Biochemist: A methionine sits on a helix in the middle of this site, with binder side chains gathered around it. The target is the ClpS core domain-containing adaptor protein from the Cyanobacteriota/Melainabacteria group, and the design is a 93-residue minibinder.

Target sequence: MSQEILEKTPDSAETKPYPNYRVLLLSDNHNTFEHIETCLTKHVPGMSRDKAHQLALKVRNDGVAVVWVGPKEVAEMYYELLKSEGLTVTIEPDI

Starting binder: MSLEELEKLAKEKSKRFLEIALEIHPKFGLPKEMLPKFSEILRKYRNFKQSIKNKSEKEAKKELKKLIKKFEKLVEELYEYEEKEEKKKKLNQ

Folding the sequences together gives this model.
């Protein structure tokens, strides 16, 4: 059994039946940076206040930022939770 | 309870369910056998306004109470799953 086969997983495992999904935060005219940062740090695992601030800046500057990526069912949960906080969010396949 | 109060309660219960599920997920993952149930209840909750459009207030309340109970049951199941996973982690230490 070759050690190289185990180490080359990204190229050899390229075809998956179900893609990951991105959770996207979008610009709007009613959420403050403070609210965005509070929601992201509270609900997204590993989200520091500094990273949340950078994502809020990206949303302001570019109109969109990715805040989470993973399996569809879990992305839907983050979408619903962040939407329930009043954030403007959507999801899309991460292809 | 009024229809408005039940809608507010259902929102609170759905949010609590989501919070618990997403606190567990990074620690232990979610139970794969439960994922279809999670997607289905969230779909039903997301669509409840449309689903009750042609129903009486009494029927709408009944539907909301069913949704609330389903969220509560799933929270119980999530806590049971988390407890089992924490026990397994403790034994591996």

How do they meet?

Structural biologist: Every structure and binding outcome here is a prediction, with nothing measured. The methionine is the target's M77, which forms a greasy patch with V74, Y78 and L81. The binder covers it with L18 and L22 from its first helix, L30 from a loop and F38 from its second helix. Nearby, the binder's K15 and R46 form salt bridges with the target's E85 and E80, respectively.

Biochemist: Each round alters the binder and is judged against the running best, initially this design. What does K11I/F38Q do?

Structural biologist: It is predicted to impair binding severely, and no reliable pose emerges. K11 only grazes the target's S84, whereas F38 rests on its M77. A polar amide is plausibly a poor partner for methionine, but the swaps come together, so neither can be singled out.

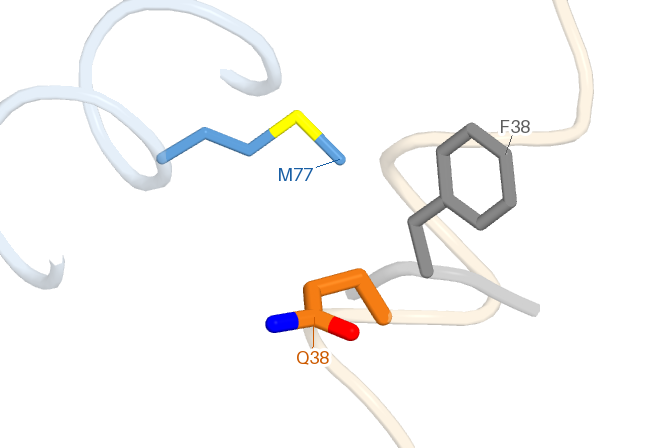
F38Q beside the target's M77, with the variant overlaid on the earlier pose; in close-ups the old side chain is gray, the new one orange and target residues blue. Here and below, any dashes link polar atoms that lie close in one sampled model; the discussion ignores those that don't recur across predictions.

Biochemist: And L22F/H25F, both in the first helix?

Structural biologist: A large impairment of binding is predicted here too. F22 keeps leucine's target partners, M77, Y78 and L81, and adds V74. F25 trades the target's W68 and V74 for M77, while the binder's P26 loses the target's P45. The bulkier rings may force the helix to sit differently.

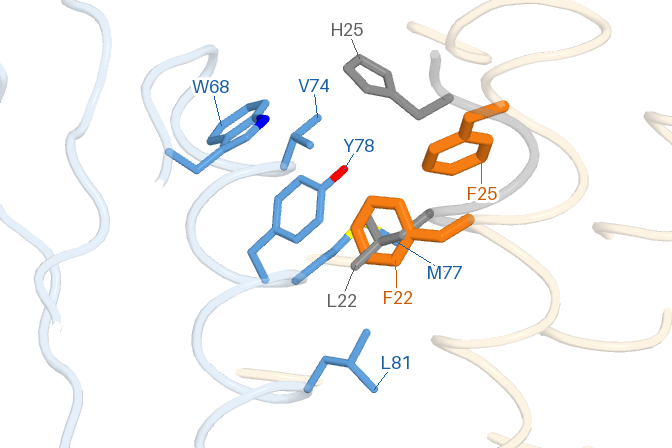
L22F/H25F with the target's W68, V74, M77, Y78 and L81.

Biochemist: What about P26A?

Structural biologist: Predicted binding is essentially unchanged. Alanine touches the target's P45 as proline does, although the binder's L30 slips off M77. The proline ring seems dispensable, but the starting design remains the running best.

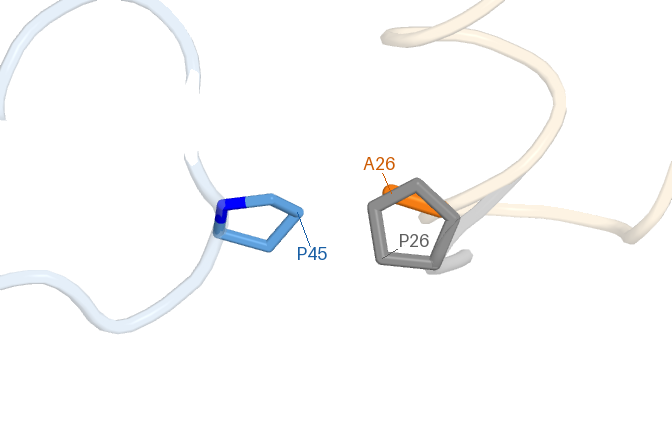
P26A next to the target's P45.

Biochemist: How does F38I fare in the second helix?

Structural biologist: This swap is predicted to improve binding, and it is carried forward. Isoleucine keeps the contact with the target's M77, and the binder's L42 gains one with E80. A smaller side chain that stays nonpolar may let the helix settle more snugly.

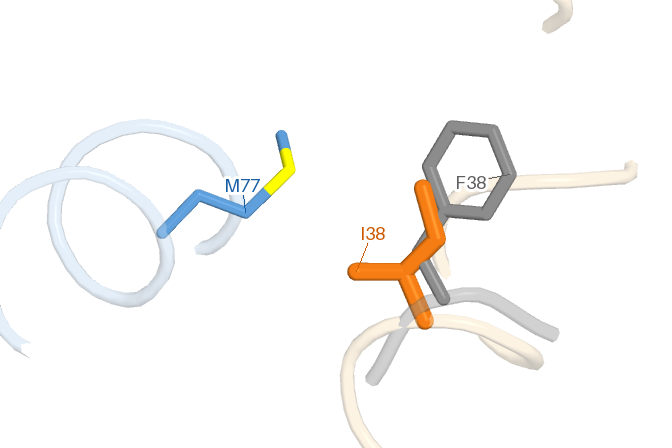
F38I against the target's M77.

Biochemist: From that running best, what happens with L30F/I38V?

Structural biologist: The pair is predicted to impair binding. In the loop, F30 adds the target's V74 to leucine's contact with M77, and V38 still reaches M77. The contacts don't explain the decline. Valine could be too small or the ring too large, and this round cannot separate them.

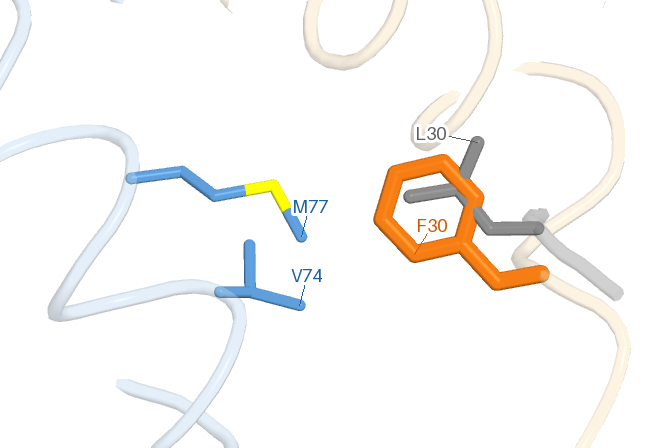
L30F with the target's V74 and M77.

Biochemist: And L35N, early in the second helix?

Structural biologist: It is predicted to impair binding sharply. Asparagine still touches the target's E73, as leucine does, but the binder's S39 loses a hydrogen bond to E76 and its L42 leaves E80. Glutamate has a nonpolar stem, and leucine probably covers it better than a short amide, steadying the helix beyond.

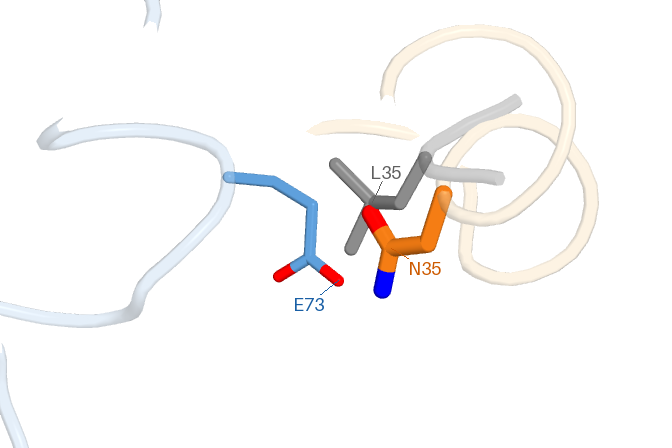
L35N beside the target's E73.

Biochemist: What comes of K15F/R46F?

Structural biologist: Together they are predicted to impair binding drastically, leaving no dependable pose. Phenylalanine has no charge, so neither the binder's K15 bridge to E85 nor its R46 bridge to E80 can survive. Those target acids likely want positive partners, though the share of each swap is unknown.

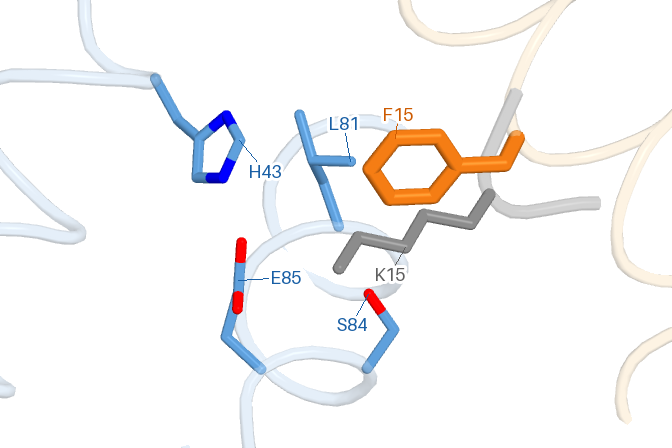
K15F near the target's H43, L81, S84 and E85.

Biochemist: What about the neighbouring swaps L18I/E19Y?

Structural biologist: They are predicted to impair binding. I18 retains the target's M77, E80 and L81. Y19 retains its H43 and L81 and removes a negative charge near E85. Some contacts appear elsewhere, but the binder's K15 loses its salt bridge, L22 loses L81 and P26 loses P45. Either new shape might be nudging the first helix out of place.

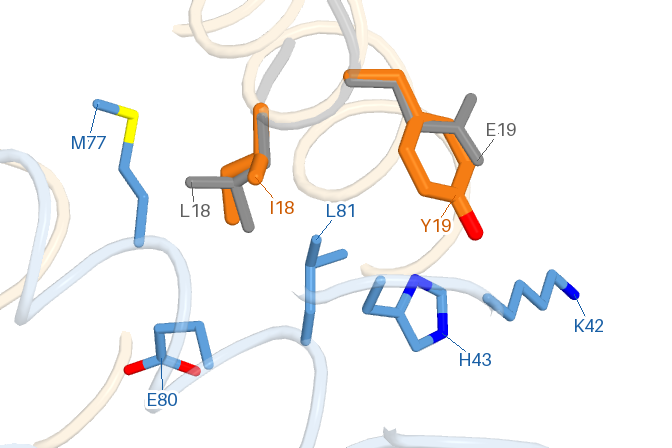
L18I/E19Y with the target's K42, H43, M77, E80 and L81, the old binder overlaid on the new pose.

Biochemist: And L22F by itself?

Structural biologist: Alone, it is predicted to impair binding heavily, and the complex cannot be placed with confidence. Leucine lies against the target's M77, Y78 and L81. Both designs with phenylalanine here fare badly, which suggests that this spot suits leucine's size and accommodates a rigid ring poorly.

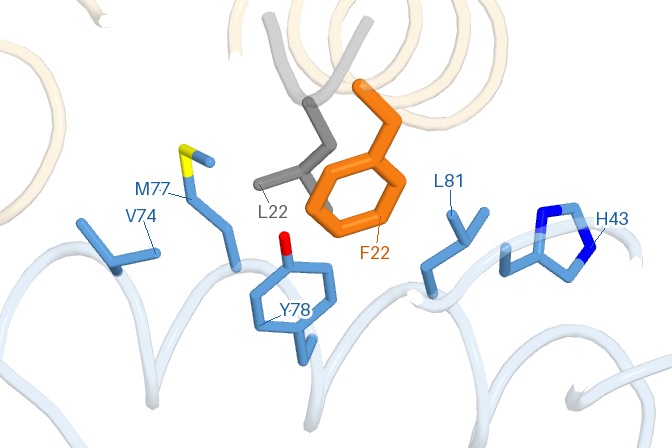
L22F among the target's H43, V74, M77, Y78 and L81.

Biochemist: How does H25M/R46H turn out?

Structural biologist: The prediction is that it greatly impairs binding. M25 keeps the target's V74 and adds Y78, but H46 has no lasting target contact, so the bridge to E80 is gone. Histidine is shorter than arginine and mostly neutral. That is a plausible cause, although the binder's E19 and P26 also lose contacts and H25M may contribute.

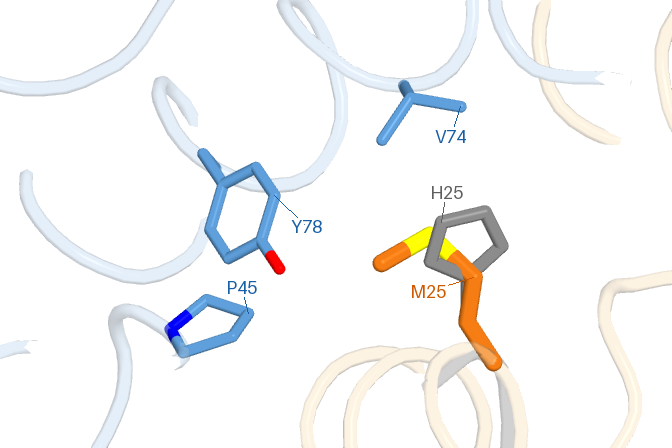
H25M with the target's P45, V74 and Y78, the old binder overlaid on the new pose.

Biochemist: What does L42I do in the second helix?

Structural biologist: It is predicted to impair binding. Isoleucine meets the target's M77 and E80 just as leucine does, but the hydrogen bond from the binder's S39 to E76 disappears. Branching next to the backbone may shift how this helix sits.

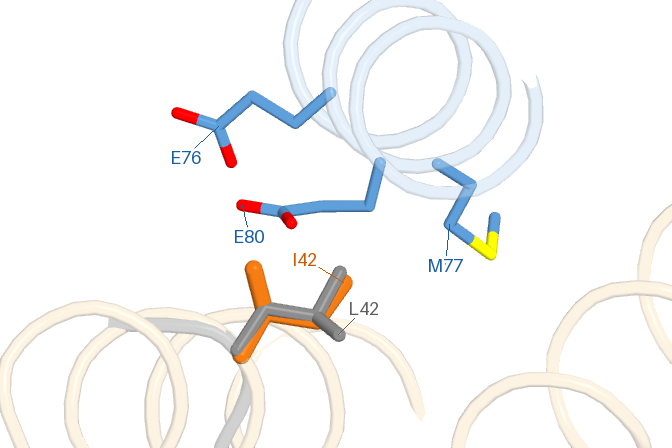
L42I near the target's E76, M77 and E80.

Biochemist: And L42F at the same position?

Structural biologist: That swap is predicted to impair binding by a wide margin. The ring keeps the target's E80 but loses M77, and the binder's E19 and L22 both come away from L81. Taken with isoleucine, this suggests the position needs leucine's particular shape as well as its greasiness.

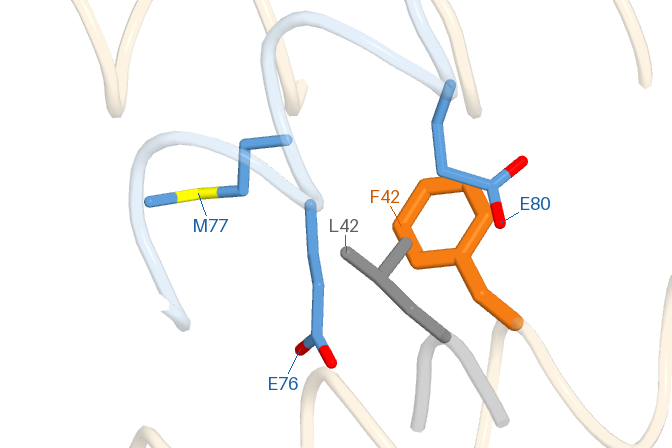
L42F near the target's E76, M77 and E80.

Biochemist: What about E19I/K49R, one swap in each of those helices?

Structural biologist: This pair is predicted to improve binding and joins F38I in the running best. I19 keeps the target's H43 and L81 without putting a negative charge near E85. R49 forms a salt bridge with the target's E80, where lysine has no stable contact, though it also approaches the positive K83. The binder's K15 gains L81 and F17 gains M77, while L30 leaves M77. Either swap could help, and since the earlier pair containing E19Y fares worse, removing that charge is no guarantee.

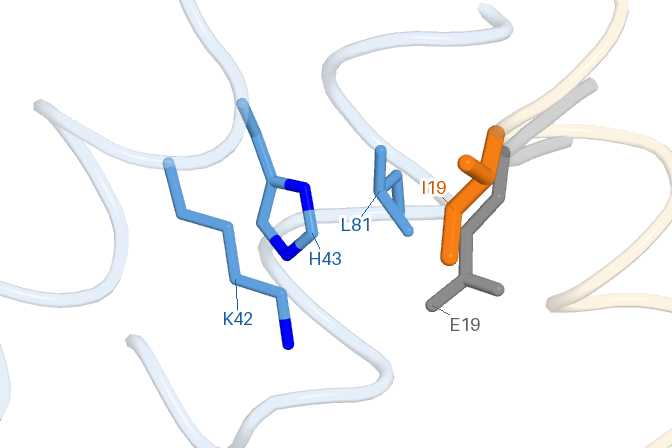
E19I with the target's K42, H43 and L81.

Biochemist: On that background, how does K11D/A21K do?

Structural biologist: It is predicted to impair binding profoundly, with no trustworthy pose. K11 merely brushes the target's S84, while A21 now sits against its M77. A long, charged lysine may crowd that greasy patch. However, aspartate also reverses the charge at position 11, and both designs that replace K11 lack a clear pose, so the cause stays open.

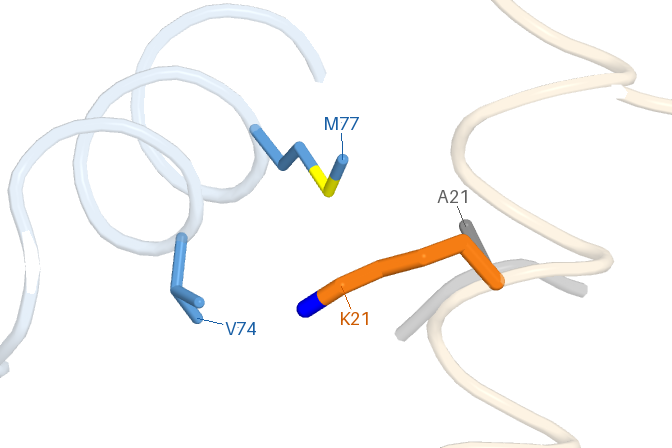
A21K beside the target's V74 and M77.

Biochemist: And K32R/L91A, in the second and third helices?

Structural biologist: Predicted binding stays about level. Neither position makes a sustained contact with the target before or after, which probably explains the indifference. The running best stands.

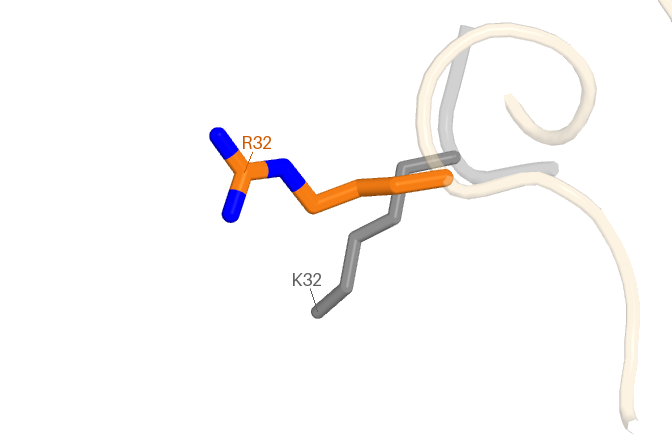
K32R, with no target residue close enough to be drawn.

Biochemist: What happens with H25Y/V75T?

Structural biologist: It makes no appreciable difference to predicted binding and is not kept. Y25 touches the target's V74 as histidine does, and the binder's position 75, in the third helix, stays clear of the target. The binder's L42 gains E76 while F17 loses M77. Position 25 can apparently hold a larger ring, at least in this pairing.

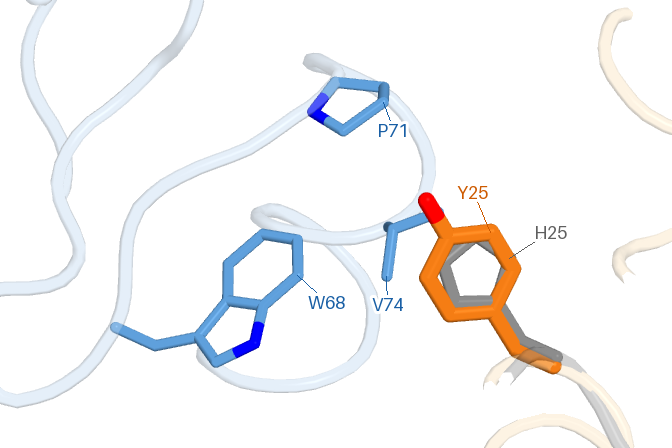
H25Y with the target's W68, P71 and V74.

Biochemist: Which design is best overall?

Structural biologist: The one carrying E19I/F38I/K49R. It is predicted to improve binding greatly over the start, and its interface is modelled with confidence.

Its sequence is: MSLEELEKLAKEKSKRFLIIALEIHPKFGLPKEMLPKISEILRKYRNFRQSIKNKSEKEAKKELKKLIKKFEKLVEELYEYEEKEEKKKKLNQ

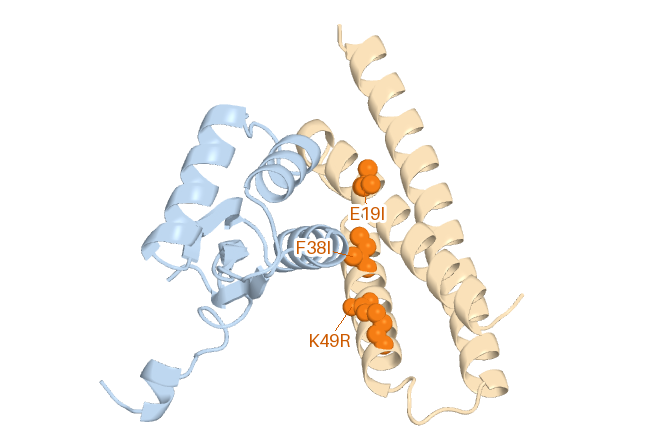
The whole final complex, with the target pale blue, the binder pale orange and the side chains that differ from the start as orange spheres.

Biochemist: So what does this target want from a binder?

Structural biologist: The predictions favor closely fitted aliphatic side chains over the target's M77 and L81. On the binder, that means leucine at 22 and 42 and isoleucine at 38, supported by L18, I19 and the small A21, with F17 also reaching M77. Leucine at 35 suits the target's E73.

Around that core, they favor long, positive side chains facing the target's acids: K15 for E85, and R46 and R49 for E80. The evidence for those charges, and for positions 18, 19 and 21, comes only from paired swaps. The binder's positions 25 and 26 tolerate tyrosine and alanine, respectively.

The clearest things to avoid are phenylalanine at 22 or 42, isoleucine at 42 and asparagine at 35. Paired swaps also caution against polar or charged groups beside M77 and against giving up the salt bridges. Added bulk can bring new contacts while predicted binding worsens, so fit appears to matter more than size.